A binder for this site on the bacterial flagellar protein FliS faces a mixed chemical problem. The surface is mostly helical, and its tyrosine and leucine side chains lie among many carboxylates and a few arginines. Covering the nonpolar parts means approaching charged groups, which give up water reluctantly unless they find a polar partner.

Target sequence: MSINSMGYEAYRKTQIQTADQGSLILMCYDGAINSLKKAREAQQEHDYQTRAHALGKAQNILWELTNSLNHSAGEIADNLESLYNYMIRRIVDAGYHNSIEPIDEVISYLQELKGSWEQIIKKSS

Starting nanobody sequence: QVQLQESGGGLVQAGGSLRLSCAASGYTSNFMRMGWYRQAPGKEREFVAAIMSDGNTLYADSVKGRFTISRDNAKNTVYLQMNSLKPEDTAVYYCAALSVRRSGEYEYWGQGTQVTVSS

Modelled complex:
């Protein structure tokens, strides 16, 4: 199952009822991506306090996305939960080892999922 | 059962090139990530390059501009083109692939292929 298929099916089947709800999900994705980019920049500047705060914000947003899943949507919601949990573990690993690669990996997954959401919103307009 | 098989390693002089291949079998969907790690004697395994399910690529700084990762989805195979090789690239190169399912994430590893770069 590709990451685009996971995102499209899981959130297509959720209880998102209005365009405002779709915009809130996209804002969460943008928030997480922007926090991870800030953590990456802070590491390049050796600002490890800013880095830790930015990684923490990304983790919190991913926890909110995880908790918002409607698990009555079946296996696809479970698969997306597994991916979000993996992303959180990679962010923790990046903080523990002062690594950039896990940050870039998570950004890549989030950008792909965001694209799936944009397609869903575009089709429903 | 998923299996990863590397090929293309060997001995090459500095400045030369090699192309590594990793063929996956026993898998019915795209991996979330396929990539390469390497381990030199007495050192920790380190990340080299990865290609994501959407085609995005990531590289370690030490190999940027010299190595190129690509994928053939029809053959379920990932490639690492290694140019301008240096003695410090000498290592066992491991193929790795990530799958995420409802029961969790699964990471698969090949057996490794030796790359030796002589000066």
């Amino acid at each position: 199952m590709s990451i685009n298929s996971m995102g499209y099916e899981a959130y297509r089947k959720t209880q998102i009822q209005t365009a405002d709800q779709g915009s809130l999900i996209l804002m969460c994705y943008d928030g997480a991506i922007n926090s991870l980019k800030k953590a990456r920049e802070a590491q390049q500047e050796h600002d490890y306090q800013t880095r830790a705060h930015a990684l923490g914000k990304a983790q919190n947003i991913l926890w909110e996305l995880t908790n918002s899943l409607n698990h009555s949507a079946g296996e696809i919601a479970d698969n997306l939960e597994s991916l979000y949990n993996y992303m959180i573990r990679r962010i923790v690993d990046a903080g523990y080892h002062n690594s950039i690669e896990p940050i870039d990996e998570v950004i890549s997954y989030l950008q792909e999922l965001k694209g799936s959401w944009e397609q869903i919103i575009k089709k429903s307009s | 059962q998923v299996q990863l098989q590397e090929s293309g390693g060997g001995l090459v002089q500095a400045g030369g090139s090699l192309r590594l291949s990793c063929a996956a079998s026993g898998y019915t969907s795209n991996f979330m990530r396929m990539g390469w790690y390497r381990q030199a004697p007495g050192k920790e395994r380190e990340f080299v390059a990865a290609i994501m399910s959407d085609g995005n690529t990531l590289y370690a700084d030490s190999v940027k501009g010299r190595f190129t990762i690509s994928r053939d989805n029809a053959k379920n195979t990932v490639y690492l083109q290694m140019n301008s090789l240096k003695p410090e690239d000498t290592a066992v190169y491991y193929c790795a692939a990530l799958s995420v399912r409802r029961s969790g994430e699964y990471e698969y590893w090949g057996q490794g292929t030796q790359v030796t770069v002589s000066s």

Every structure and every effect on binding here is computed rather than measured. Residues are numbered sequentially along each chain, not by an antibody scheme.

In the starting model, all three binding loops of the nanobody reach the target. Arg33 of CDR1 forms a salt bridge with target Glu105, while Met52 of CDR2 rests against that glutamate and target Tyr109. In CDR3, Leu98 and Val100 cover target Ser82, Leu83 and Tyr86, and Arg102 pairs with target Asp78.

## Trial 1: Ser53Arg/Gly104Ser

Ser53Arg/Gly104Ser is predicted to bind worse than the starting design. Before the change, Ser53 in CDR2 hydrogen-bonds to target Glu112, and Gly104 in CDR3 only grazes target Ser82. The variant cannot be placed reliably, so its contacts are unknown. Arginine may be too long to replace the serine's bond despite its favorable charge, or the loop may need glycine's flexibility.

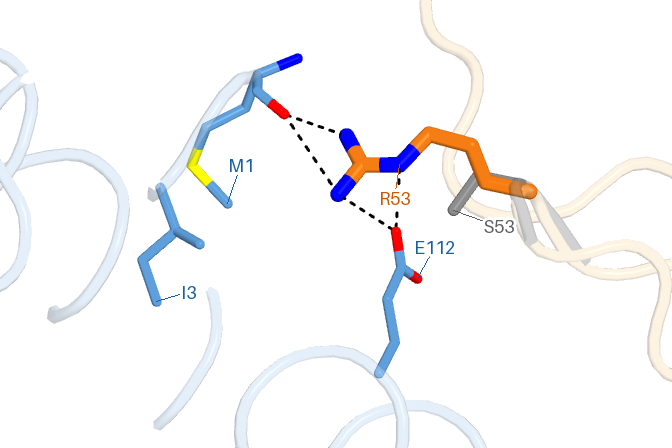
Ser53Arg is shown with the old side chain in gray, the new one in orange, and target Met1, Ile3 and Glu112 in blue. These views use one predicted model apiece and draw its polar contacts as dashes; the discussion ignores those that don't recur across predictions.

## Trial 2: Ser53Asn/Leu58Ile

Predicted affinity falls with Ser53Asn/Leu58Ile, and the starting design stays. Both replacements are in CDR2, where Ser53 bonds to target Glu112 and Leu58 lies against target Asp104 and Glu105. Asparagine moves the polar group outward, and isoleucine branches closer to the backbone. Either could spoil the fit, but no trustworthy model of the complex emerges.

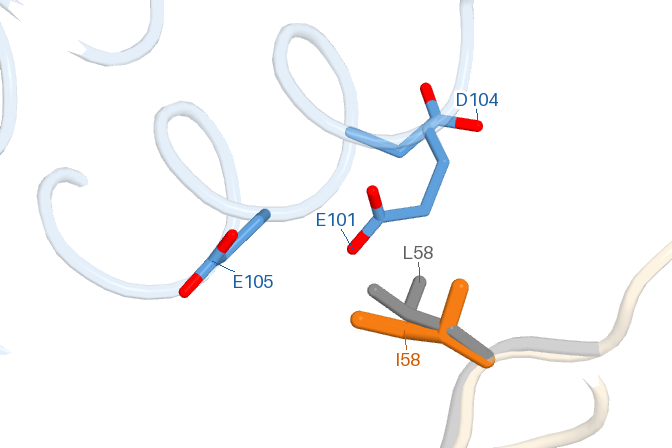
Leu58Ile is overlaid on the earlier pose beside target Glu101, Asp104 and Glu105.

## Trial 3: Met52Leu

With Met52Leu, the modelled interface improves greatly, and this becomes the best design so far. In CDR2, leucine touches the same target residues as methionine, Glu105 and Tyr109. The differences appear in CDR1: Met32 now reaches target Tyr86, while Arg33 gains a salt bridge to target Glu101 and packing against target Glu105, giving up its hydrogen bond to Tyr86. The shorter, less flexible leucine may fill this space more economically and let its neighbors settle.

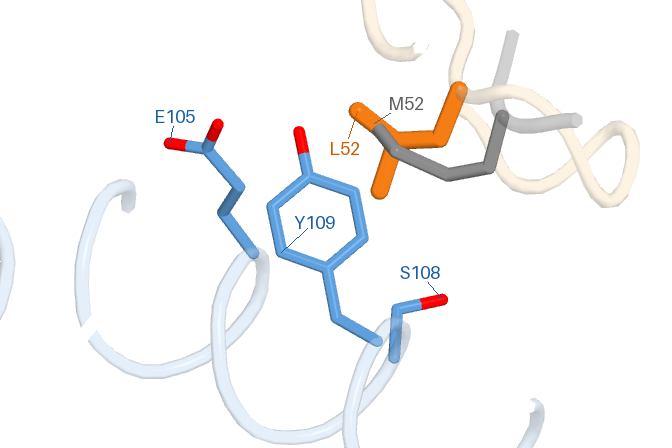
Met52Leu is shown with target Glu105, Ser108 and Tyr109.

## Trial 4: Ser53Glu

Ser53Glu makes predicted binding far weaker than that of the Leu52 design. The serine hydroxyl can donate a hydrogen bond to target Glu112, whereas glutamate ordinarily cannot and would bring a like charge toward it. Repulsion is a reasonable inference, though the variant's position on the target is uncertain.

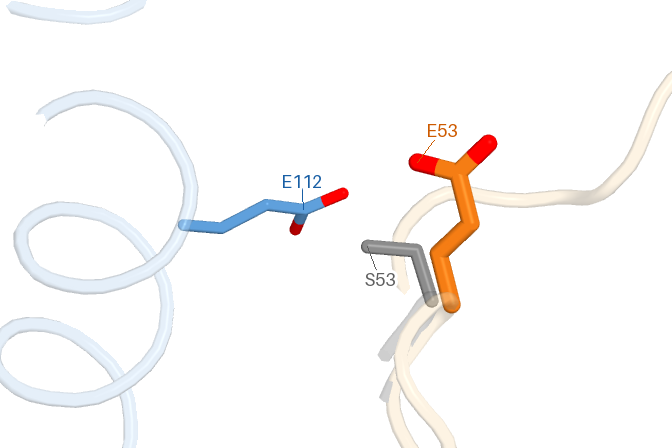
Ser53Glu is overlaid on the earlier pose beside target Glu112.

## Trial 5: Arg33Asp/Leu98Ile

Arg33Asp/Leu98Ile is expected to reduce affinity sharply. In the best design so far, binder Arg33 bridges to target Glu101 and Glu105 despite sitting near target Arg90, and binder Leu98 leans on target Tyr86. The variant has no dependable pose. Aspartate would face the glutamates with the same charge, probably outweighing any attraction to Arg90, although reshaping residue 98 may also contribute.

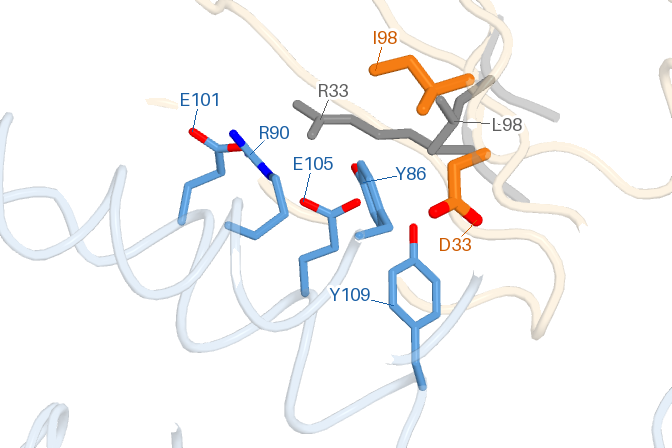
Arg33Asp/Leu98Ile is overlaid on the earlier pose with target Tyr86, Arg90, Glu101 and Glu105.

## Trial 6: Arg33Lys/Leu58Tyr

The Arg33Lys/Leu58Tyr variant is predicted to bind far worse. Lysine keeps the positive charge that binder Arg33 offers the target glutamates, while tyrosine puts a large ring where binder Leu58 meets the acidic helix. Crowding is plausible, but the new contacts are unresolved, and this trial cannot separate the replacements.

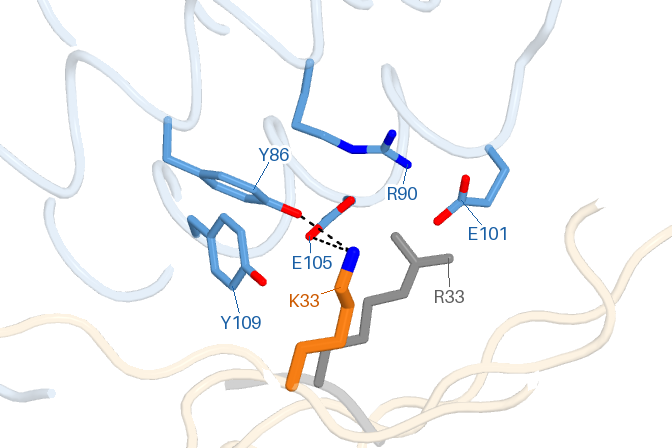
Arg33Lys is shown with target Tyr86, Arg90, Glu101 and Glu105.

## Trial 7: Met32Ser/Arg33Asn

The modelled interface deteriorates severely with Met32Ser/Arg33Asn. In the best design so far, these CDR1 neighbors do different jobs: Met32 covers target Leu83, Tyr86 and Tyr109, and Arg33 pairs with target Glu101 and Glu105. No reliable arrangement is found for the variant. Short, neutral side chains would presumably sacrifice both nonpolar contact and charge pairing.

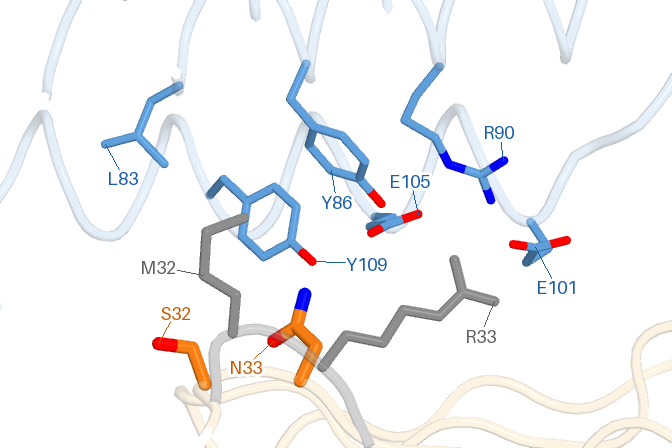
Met32Ser/Arg33Asn is overlaid on the earlier pose with target Leu83, Tyr86, Glu101, Glu105 and Tyr109.

## Trial 8: Asp54Leu

Predicted affinity falls steeply with Asp54Leu. Asp54 in CDR2 sits near target Glu112, so removing its charge might seem helpful, but it also hydrogen-bonds to target Ser108. Leucine cannot make that bond and would put a greasy group in polar surroundings. These costs may exceed the relief from repulsion, although the variant is too poorly placed to confirm it.

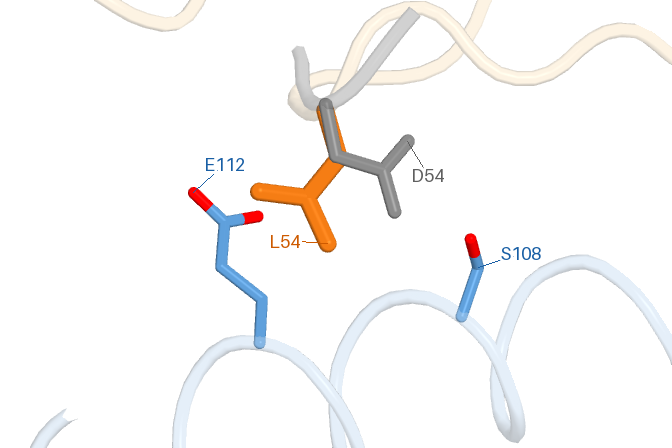
Asp54Leu is overlaid on the earlier pose beside target Ser108 and Glu112.

## Trial 9: Val100Ser

Val100Ser leaves predicted binding far weaker. The CDR3 valine nestles against target Ser82, Leu83 and Tyr86, while the serine's contacts cannot be assigned with confidence. Being smaller and polar, it probably covers the leucine and the aromatic ring poorly.

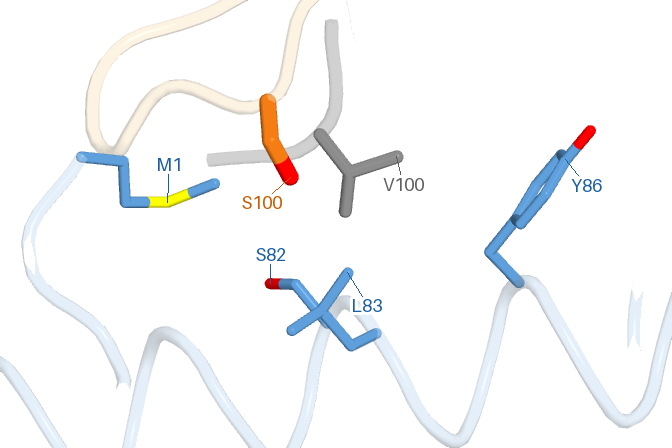
Val100Ser is overlaid on the earlier pose with target Ser82, Leu83 and Tyr86.

## Trial 10: Glu105Ala

Glu105Ala, in the binder's CDR3, leaves predicted affinity about the same and is not carried forward. Alanine keeps the glutamate's contact with target Tyr86 but loses its salt bridge to target Arg89. Other contacts shift both ways: for example, binder Arg102 gains a salt bridge to target Asp78, while binder Ser53 loses its bond to target Glu112. The bridge to Arg89 may be worth little, or the rearrangement may offset its loss.

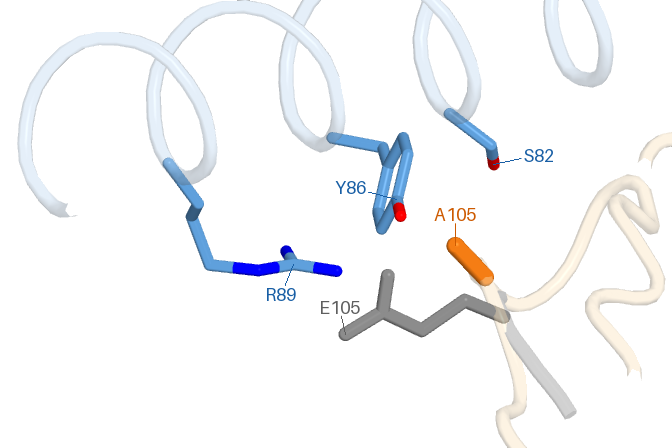
Binder Glu105Ala is shown with target Ser82, Tyr86 and Arg89.

## Trial 11: Arg101Ala

Arg101Ala is expected to reduce affinity. This CDR3 residue makes a backbone hydrogen bond with target Ser82, which alanine preserves, so the direct contact does not explain the result. The cost may be indirect: binder Met32 and Val100 both lose contact with target Tyr86, and binder Arg33 trades packing against target Glu105 for a hydrogen bond to that tyrosine.

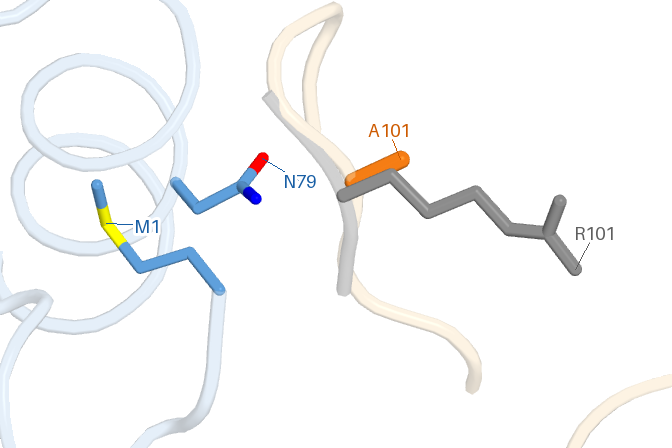
Arg101Ala is shown with target Met1 and Asn79.

## Trial 12: Arg101Asn

Predicted binding is essentially unchanged by Arg101Asn, so arginine stays. The backbone bond with target Ser82 again survives. Among the shifts elsewhere, binder Met32 gains target Ile3 and binder Val100 loses target Tyr86. Taken with the alanine result, this suggests that position 101 does not need a positive charge, though its side chain may influence how the loop sits.

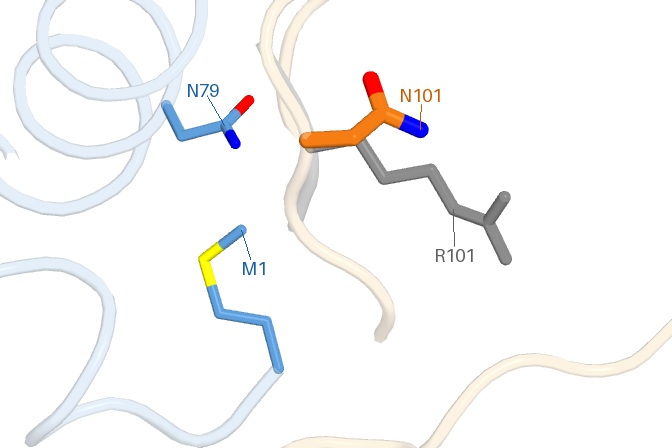
Arg101Asn is shown with target Met1 and Asn79.

## Trial 13: Met32Ile/Arg33Lys

Predicted affinity rises with Met32Ile/Arg33Lys, and both replacements join Leu52 in the best design so far. Binder Ile32 keeps target Tyr86 and Tyr109 and exchanges Leu83 for Ile3. Binder Lys33 retains the salt bridge to target Glu105, loses that to Glu101 and hydrogen-bonds to Tyr86, still near Arg90. Elsewhere, binder Asn30 meets target Met1, and binder Val100 slips off Tyr86.

Neither replacement can take the credit alone. Lysine is acceptable beside Ile32, however, which points toward Leu58Tyr as the likelier problem in trial 6.

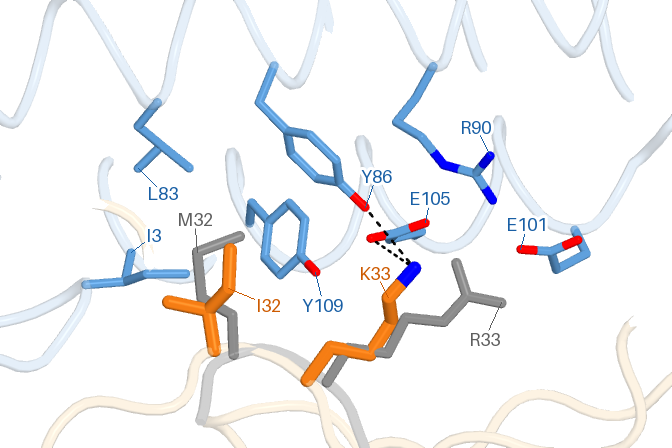
Met32Ile/Arg33Lys is shown with target Ile3, Leu83, Tyr86, Arg90, Glu101, Glu105 and Tyr109.

## Trial 14: Ser103Gly

Ser103Gly is predicted to bind better and is carried forward. Serine and glycine alike only brush target Ser82, so direct contact explains little. Nearby in CDR3, Val100 regains target Tyr86, while Arg102 loses a backbone hydrogen bond with target Ser82. Glycine permits backbone angles that other residues resist, and it may let the loop seat its valine more comfortably.

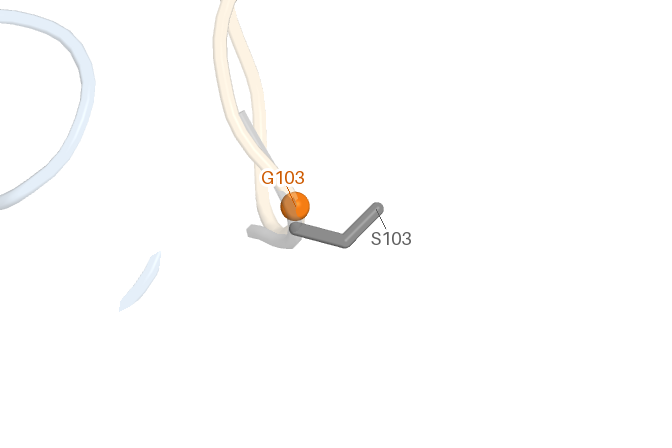
Ser103Gly is shown with no target residue close enough to be drawn.

## Trial 15: Leu52Phe

With Leu52Phe, the modelled interface deteriorates greatly, so leucine stays. The ring still touches target Glu105 and Tyr109 and adds Ser108, and binder Asp54 now presses against the like-charged target Glu112. Meanwhile binder Ile32 loses target Tyr86, and binder Leu58 loses target Glu101 and Glu105. The larger side chain seems to gain its own contact by displacing its neighbors.

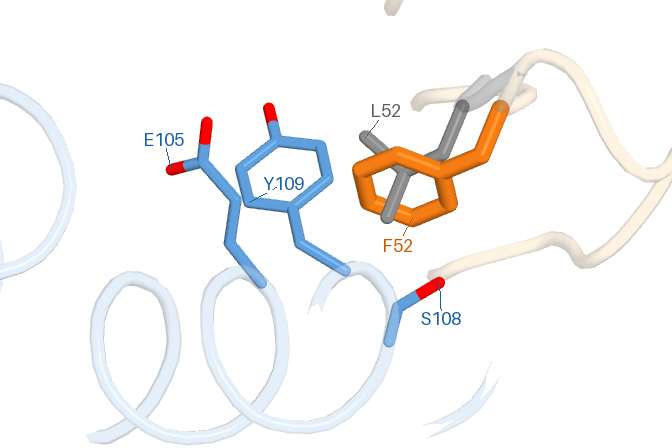
Leu52Phe is shown with target Glu105, Ser108 and Tyr109.

## Trial 16: Val100Thr

Val100Thr is predicted to bind far worse than the best design so far. Threonine nearly matches valine in shape but swaps a methyl for a hydroxyl where CDR3 meets target Ser82, Leu83 and Tyr86. No convincing pose results. Since serine also fares badly here, the likely cost is burying a polar group against a largely nonpolar patch.

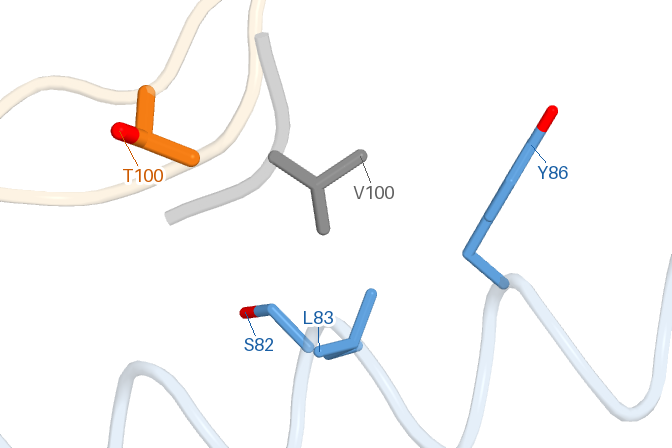
Val100Thr is overlaid on the earlier pose with target Ser82, Leu83 and Tyr86.

## What the predictions favor

The best design overall comes from trial 14 and carries Met32Ile/Arg33Lys/Met52Leu/Ser103Gly. Its predicted binding is far stronger than that of the start, and its interface is modelled with confidence.

Final sequence: QVQLQESGGGLVQAGGSLRLSCAASGYTSNFIKMGWYRQAPGKEREFVAAILSDGNTLYADSVKGRFTISRDNAKNTVYLQMNSLKPEDTAVYYCAALSVRRGGEYEYWGQGTQVTVSS

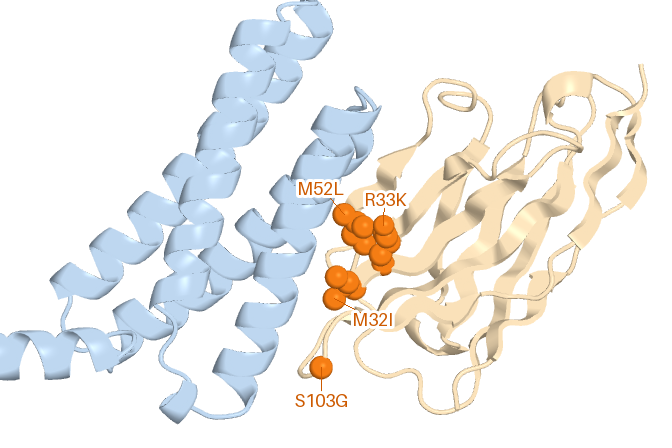
The whole final complex is shown with the target in pale blue, the binder in pale orange and the side chains that differ from the start as orange spheres.

The predictions favor compact nonpolar side chains over the target's Leu83, Tyr86 and Tyr109, supplied by binder Ile32, Leu52, Leu98 and Val100. The clearest evidence is for leucine at 52, over both methionine and phenylalanine, and for valine at 100, over serine and threonine.

Around that core, they favor a positive residue at binder position 33 facing target Glu105, a small hydrogen-bond donor at 53 facing target Glu112, and aspartate over leucine at 54. Binder Leu58 lines the acidic helix, though it is only varied alongside other replacements. In CDR3, glycine is preferred to serine at 103, and Arg102 pairs with target Asp78 but is never tested. The charges of binder Arg101 and Glu105 appear dispensable, although alanine at 101 lowers predicted affinity.

The changes to avoid in the binder are a hydroxyl at 100, an aromatic ring at 52 and probably 58, a negative charge at 53, leucine at 54 and, judging from paired replacements, loss of the positive charge at 33.